Mutating a nanobody against YtkD

The target is the putative 8-oxo-dGTP diphosphatase YtkD from Bacillales.

Target sequence: MFTYKDRAGQRVDLFWEKDRAGMKPTHVIVAALDGGRWLMTVHPGRGLEWPGGKAEPGETIEQAAVREVYEETGITAGNFTFVADYVVHADPPFCKRVFAADILSADENFPLRETEGAAYLAESDWEKSAANLSRHMSDEGMDRIRKKVLADERRRNN

Starting nanobody, numbered sequentially along the chain: DVQLVESGGGLVQAGGSLRLSCAASGFTFRDARMYWGRQAPGKGREWVSFIMANVDIKAYASSVKGRFTISRDNAKNTLYLQMNNLKPEDTALYYCAKFNSNDYYDTDSWGQGTQVTVSS

The two are predicted to dock like this:
Amino acid sequence: MFTYKDRAGQRVDLFWEKDRAGMKPTHVIVAALDGGRWLMTVHPGRGLEWPGGKAEPGETIEQAAVREVYEETGITAGNFTFVADYVVHADPPFCKRVFAADILSADENFPLRETEGAAYLAESDWEKSAANLSRHMSDEGMDRIRKKVLADERRRNN
Amino acid sequence: DVQLVESGGGLVQAGGSLRLSCAASGFTFRDARMYWGRQAPGKGREWVSFIMANVDIKAYASSVKGRFTISRDNAKNTLYLQMNNLKPEDTALYYCAKFNSNDYYDTDSWGQGTQVTVSS
Repeated sequence: MFTYKDRAGQRVDLFWEKDRAGMKPTHVIVAALDGGRWLMTVHPGRGLEWPGGKAEPGETIEQAAVREVYEETGITAGNFTFVADYVVHADPPFCKRVFAADILSADENFPLRETEGAAYLAESDWEKSAANLSRHMSDEGMDRIRKKVLADERRRNN
Repeated sequence: DVQLVESGGGLVQAGGSLRLSCAASGFTFRDARMYWGRQAPGKGREWVSFIMANVDIKAYASSVKGRFTISRDNAKNTLYLQMNNLKPEDTALYYCAKFNSNDYYDTDSWGQGTQVTVSS
């Protein structure tokens, strides 16, 4: 477990093992890495962030992950791997589940690569792109999650 | 102080082209997210296009996709908007803007604007 305060000053607990948070996730975050590039959503006001959102009523968290990535980017992601449960101590508290994912396919008619839907951010560009990241992407917990996904990817490729 | 000075507006016939420029000073230009907005007579302001800092990531409003191209020259601290196939609906005051942060409590900085008028 790792505990810190986010940029809004709220306490956050990261659980590196599934189902240790004591509450079910209601939100998802998807860290999809392909060829050293992160799949990002492009938000004009907030900037770049990983795809994610709230699960719909009756939806599993895995179903929410698939849906959110496709709705925001036109990308079909798969091979989801648990990374962390992310508890935000708001009123009421809520839990986000973070998945790593592979990119399986892209809508070939998604020609608007320079639209406000999606972009790829190379890991080698991450630090020079700090000003582009949303405040949700630029905290200590998200940095630890990113490093874990990179380490897991290297282990998987050995 | 942040200063943004737009130029390149004018009167143009429908189907024509213009290139807008925005000279920036008072901040580290290469590290800033930049955008163009416009305001037509009697209408609210709308965003037109933005460009990220330090990476080649851009976005366009649906009304201008395929016709407008945003670019930047970090060596000259200048933001550009190439506007092709102009339509009367593109008539507006065009302004250059800087995102001040990714924090929703901040206000963006923007210039006085340059007028674009597209005749039928």

All structures here are computed, and whether a mutation strengthens, weakens or maintains binding is likewise a prediction, not a measurement.

The first mutant, Asn102Asp in the nanobody's CDR3 loop, scores below the starting design, which remains the baseline. Asn102 hydrogen-bonds to the backbone of target Ala131 and Leu133. Aspartate has a similar shape but cannot donate a side-chain hydrogen bond, which may matter in this arrangement of the loop. The mutant cannot be placed reliably on the target, so its own contacts are unknown.

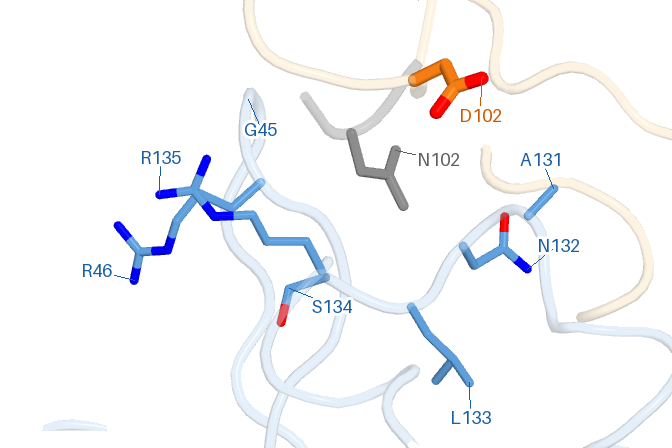
Asn102Asp laid onto the baseline pose near target Ala131, Leu133 and Arg135, with the old side chain gray, the new one orange and target residues blue. These views use one predicted model apiece and draw its polar contacts as dashes; the text goes by what most predictions agree on, which may be fewer bonds.

Asp103Pro, at the next CDR3 position, is predicted to diminish binding and is dropped. Asp103 only grazes target Arg135, whereas the proline packs against it. Closer contact does not explain the decline, though losing a negative charge near arginine or restricting the loop backbone could contribute.

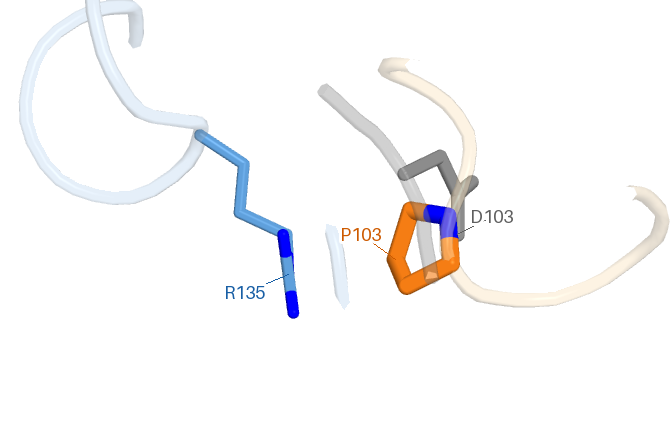
Asp103Pro beside target Arg135.

Tyr105Glu in CDR3 scores about level with the baseline and is not adopted. Neither tyrosine nor glutamate keeps a steady contact with the target, which probably explains why so large a chemical change makes so little difference here.

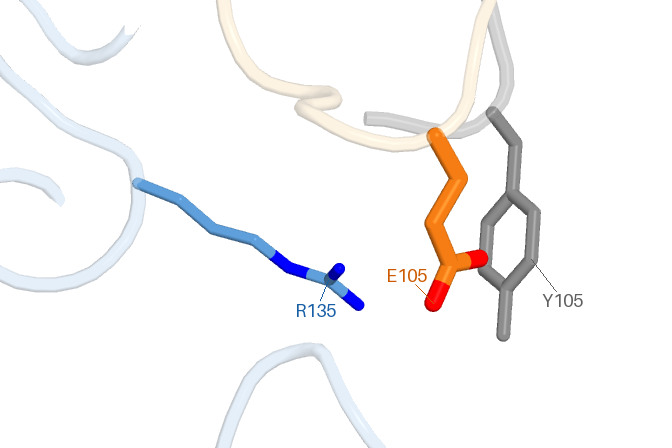
Tyr105Glu, shown with target Arg135.

With Ala53Tyr in CDR2, the modelled interface deteriorates sharply, and alanine stays. The backbone of Ala53 hydrogen-bonds to target Asn132, so the main chain lies close to the target surface. The mutant has no dependable pose, suggesting that an aromatic ring is too bulky for such a close approach.

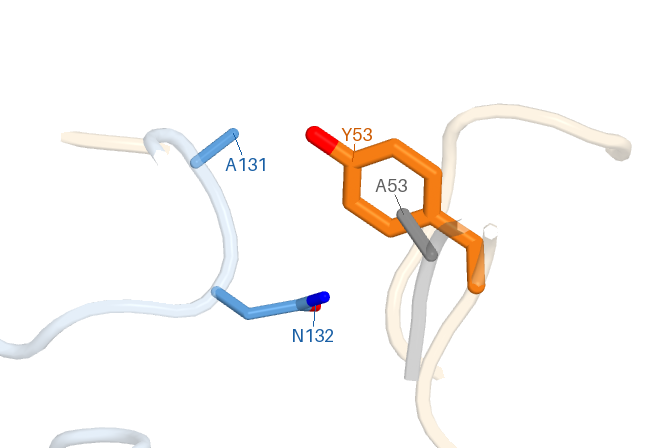
Ala53Tyr next to target Ala131 and Asn132.

Asp31Glu/Asn102Asp/Tyr104Gly scores below the baseline and is set aside. In CDR1, residue 31 brushes target Ala131 before and after. In CDR3, residue 102 gives up its hydrogen bonds to target Ala131 and Leu133, and removing the Tyr104 ring ends its packing on target Arg135. Binder Arg33, though unchanged, also loses its hydrogen bonds to the backbone of target Pro44 and Gly45. These losses plausibly add up, but cannot be apportioned among the mutations.

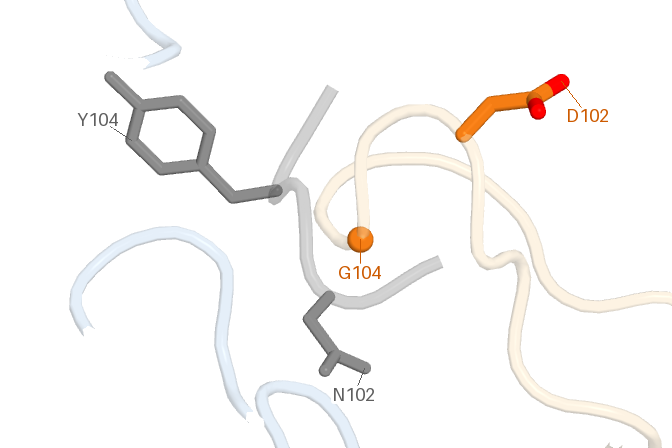
Asn102Asp and Tyr104Gly, with the old binder laid onto the new pose and no target residue near enough to draw.

Phe99His in CDR3 leaves predicted binding essentially unchanged, so the baseline keeps phenylalanine. Phe99 rests against target Pro44 and Gly45, while the smaller, polar histidine hydrogen-bonds to the backbone of that proline. The exchange of packing for a hydrogen bond appears roughly even.

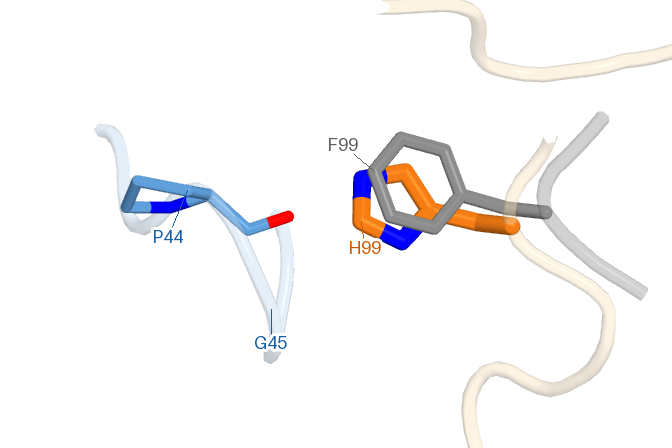
Phe99His beside target Pro44 and Gly45.

Asn102Asp/Asp103Pro/Asp108Phe, all in CDR3, is predicted to boost binding and becomes the baseline. Residue 102 leaves target Ala131 and Leu133 and uses its own backbone to hydrogen-bond to target Arg7 and Arg135. The Pro103 backbone also bonds to Arg135, and binder Asp106 gains a salt bridge with it. Phe108 lightly touches target Pro44, where Asp108 had no lasting contact.

The effects spread further. Binder Tyr35 now packs against target Pro44 and bonds to its backbone, while binder Phe99 stops packing on that proline and binder Arg33 trades the backbone of target Pro44 and Gly45 for that of Ala131. Asn102Asp and Asp103Pro each score lower alone, so the combination may support a different loop arrangement. Asp108Phe is not tested alone and cannot take the credit.

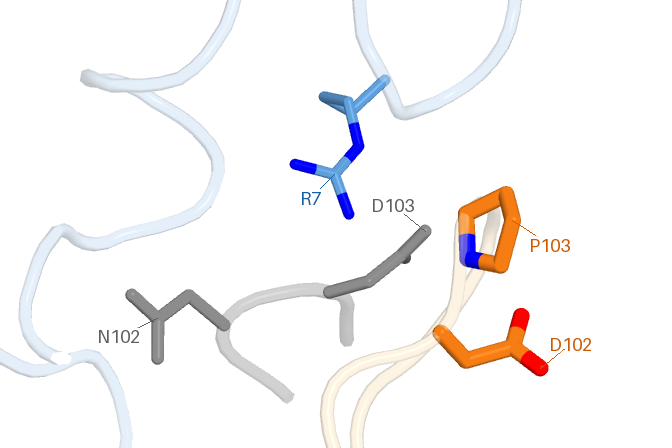
Asn102Asp and Asp103Pro near target Arg7, with the old binder laid onto the new pose.

Arg33Gly in CDR1 scores far below this new baseline and is discarded. Arg33 hydrogen-bonds to the backbone of target Ala131 and lies against target Asn132. Glycine has no side chain for either job, a likely reason that no reliable complex emerges.

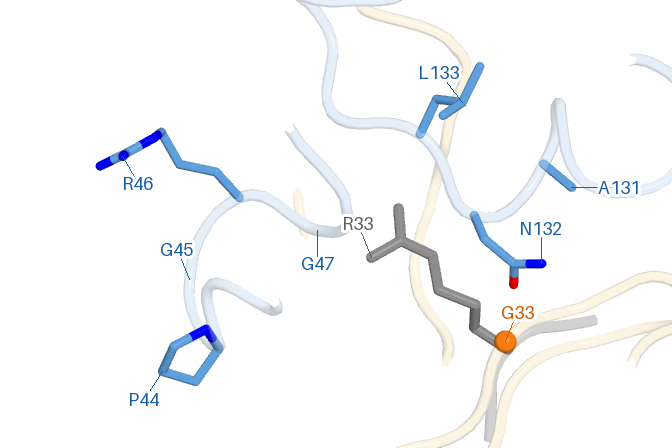
Arg33Gly among target Pro44, Gly45, Ala131 and Asn132.

Arg33His is predicted to diminish binding greatly, and arginine is retained. The mutant's placement is uncertain. Histidine can donate a hydrogen bond, but its compact ring probably cannot reach the backbone of target Ala131 while lying along Asn132, and it is usually uncharged.

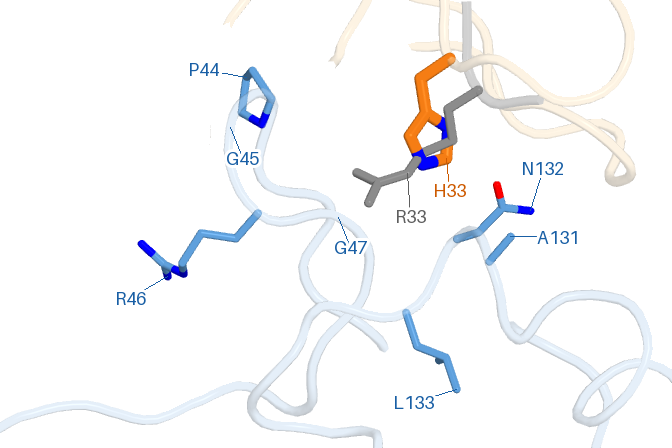
Arg33His with target residues Pro44 to Gly47 and Ala131 to Leu133.

Ile57Tyr in CDR2 makes the modelled interface deteriorate severely and is not kept. Ile57 packs against target Ala119, a simple contact between aliphatic groups. The mutant yields no trustworthy pose; a long, flat ring with a polar tip may be the wrong shape for this spot.

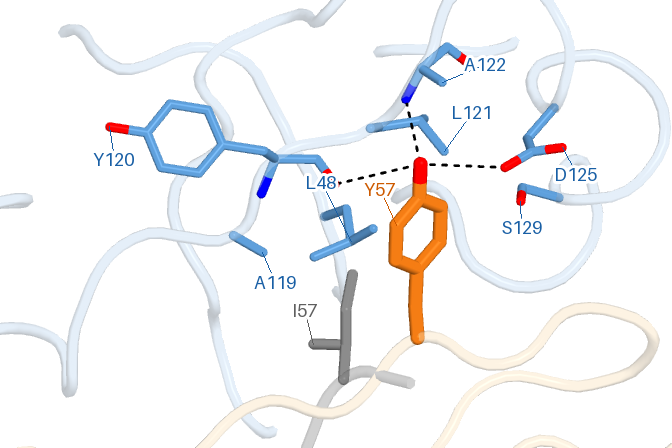
Ile57Tyr near target Leu48, Ala119 and Leu121.

Val55Thr, also in CDR2, scores below the baseline, which keeps valine. Val55 sits against target Asp125, whereas threonine only skims target Leu121, Asp125, Ser129 and Asn132. The side chains are nearly the same size, so replacing a methyl with a hydroxyl seems to loosen packing without earning a hydrogen bond.

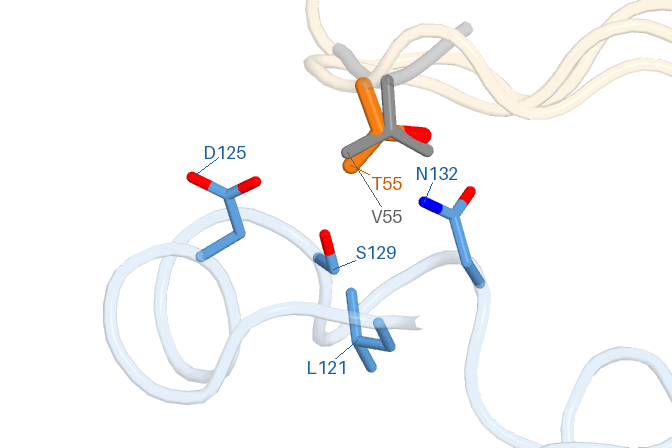
Val55Thr among target Leu121, Asp125, Ser129 and Asn132.

With Arg33Ser, the modelled interface deteriorates markedly, leaving the baseline as it is. No convincing pose is found. Serine offers a hydrogen-bonding hydroxyl, but presumably holds it too near the main chain to replace arginine's contacts with target Ala131 and Asn132.

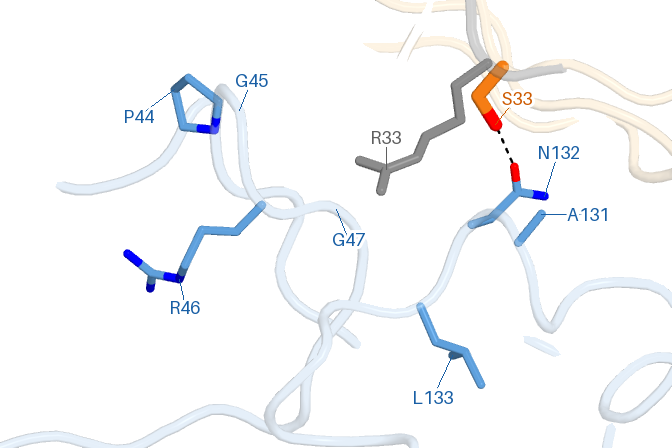
Arg33Ser, shown with target Gly45, Ala131 and Asn132.

Arg33Glu scores far below the baseline and is also rejected. Glutamate reverses the charge and cannot donate a hydrogen bond to the backbone of target Ala131, and this mutant too lacks a settled pose. Together, the substitutions suggest that position 33 needs arginine's combination of length, hydrogen-bond donors and perhaps positive charge.

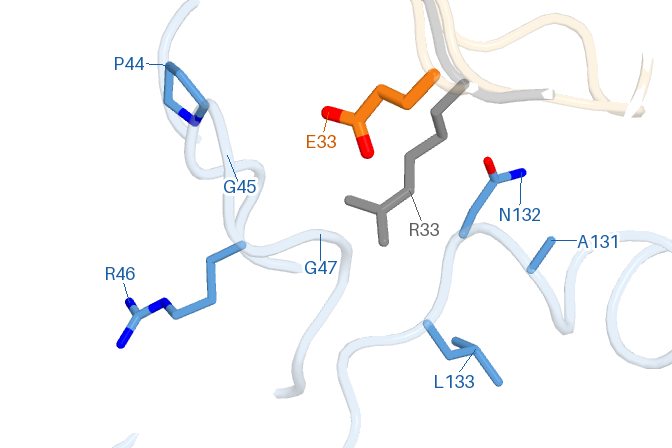
Arg33Glu near target Gly45, Arg46, Ala131 and Asn132.

Phe50Leu/Met52Thr/Ile57Val is predicted to diminish binding steeply and is not carried forward. In the baseline's CDR2, Phe50 covers target Val42, His43 and Pro44, Met52 lies against target Gly47, Leu48 and Asn132, and Ile57 meets target Ala119. Every replacement is smaller, so together they probably hollow out this packing surface. With no reliable pose and the mutations made together, none can be singled out.

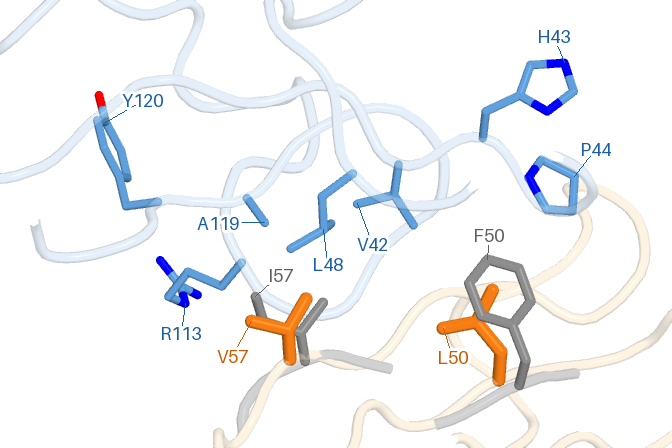
Phe50Leu and Ile57Val with target Val42, His43, Pro44 and Ala119.

Tyr35Ile/Ala53Thr/Asp102Tyr scores below the baseline and is left behind. In CDR1, Ile35 retains neither the packing nor the hydrogen bond that tyrosine makes with target Pro44. Thr53 still bonds to target Asn132, and Tyr102 to target Arg7 and Arg135, through backbone atoms that the mutations preserve. Binder Tyr104 gains packing on target Gly9, and the backbone of binder Tyr105 bonds to target Arg135. Losing Tyr35 is the most visible cost, although this mutant does not isolate it.

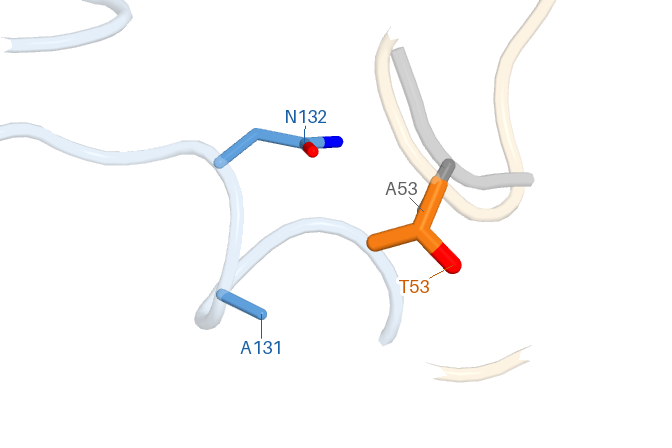
Ala53Thr beside target Ala131 and Asn132.

With Asp31Trp/Val55Asn/Asp106Trp, which alters each CDR, the modelled interface deteriorates badly, and the baseline stands. Asp31 has only a glancing contact with target Ala131, but Val55 packs against target Asp125, and Asp106 both packs and forms a salt bridge with target Arg135. The mutant cannot be positioned with confidence. Loss of the charge pair is a plausible cause, as are added bulk and a polar residue at position 55.

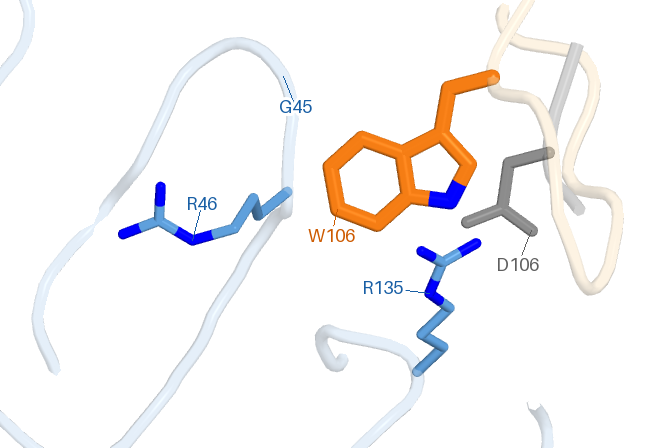
Asp106Trp near target Gly45, Arg46 and Arg135.

Tyr105Glu, now made in the altered CDR3, scores above the baseline and is adopted. Both side chains merely brush target Arg135, so the contacts do not explain the gain. Longer-range attraction between glutamate and arginine may count for more in the rearranged loop than in the starting design, where this mutation is neutral.

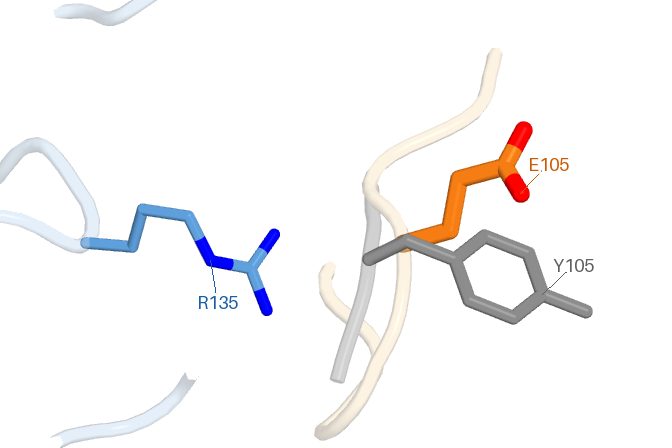
Tyr105Glu alongside target Arg135.

When Phe99His is added to that baseline, the modelled interface improves, and the mutation is kept. Phe99 grazes target Gly45 and Ala131, and His99 grazes only Gly45. The larger changes lie elsewhere: binder Arg33 gains a hydrogen bond to the backbone of target Gly45, and binder Asp106 packs against that glycine, while the backbones of binder Asp102 and Pro103 release target Arg135. The smaller ring may let its neighbours settle closer to the target loop, a benefit not seen in the starting design.

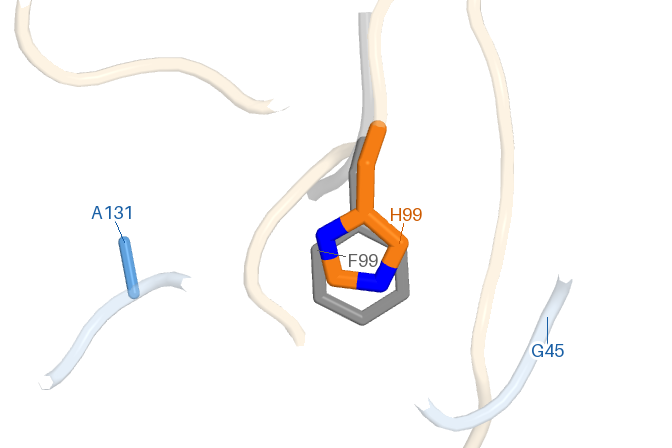
Phe99His with target Gly45 and Ala131.

The best design overall carries Phe99His/Asn102Asp/Asp103Pro/Tyr105Glu/Asp108Phe. It scores far above the starting nanobody, and its interface is predicted with confidence.

Final sequence: DVQLVESGGGLVQAGGSLRLSCAASGFTFRDARMYWGRQAPGKGREWVSFIMANVDIKAYASSVKGRFTISRDNAKNTLYLQMNNLKPEDTALYYCAKHNSDPYEDTFSWGQGTQVTVSS

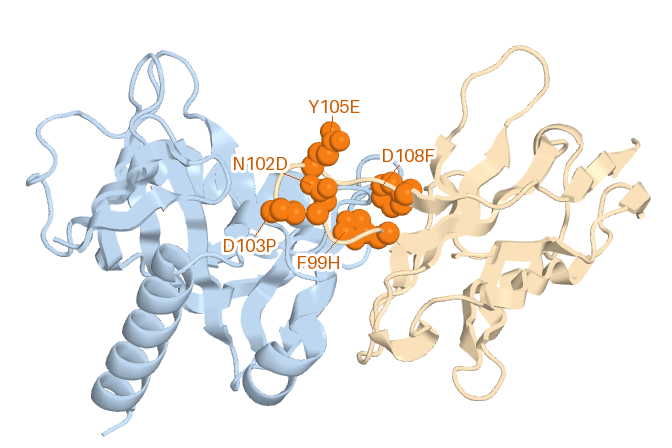
The whole final complex, with the target pale blue, the binder pale orange and side chains that differ from the start as orange spheres.

Against YtkD, the predictions favor a binder that hydrogen-bonds to the target backbone at Pro44, Gly45 and Ala131. In CDR1, that means a long donor, Arg33, reaching Gly45 and Ala131, and probably an aromatic ring with a hydroxyl, Tyr35, at Pro44. Framework Trp47 packs against the same proline. In CDR2, they favor well-fitted hydrophobic side chains: Phe50 on target Val42 to Pro44, Met52 on target Gly47, Leu48 and Asn132, Val55 on target Asp125, and Ile57 on target Ala119. A small residue at binder position 53 suits the backbone bond to target Asn132, while binder Asn54 bonds to the backbone of target Lys128.

In CDR3, the predictions favor an acidic loop that presents Asp106 to target Arg135, with Asp102, Pro103 and Phe108 introduced as a set, and His99 and Glu105 helping in that setting. They argue against replacing Arg33, placing tyrosine at position 53 or 57, making position 55 polar, or shrinking the CDR2 packing residues together. Avoid, too, ruling out a CDR3 mutation on a single test, because its predicted effect can depend on the rest of the loop.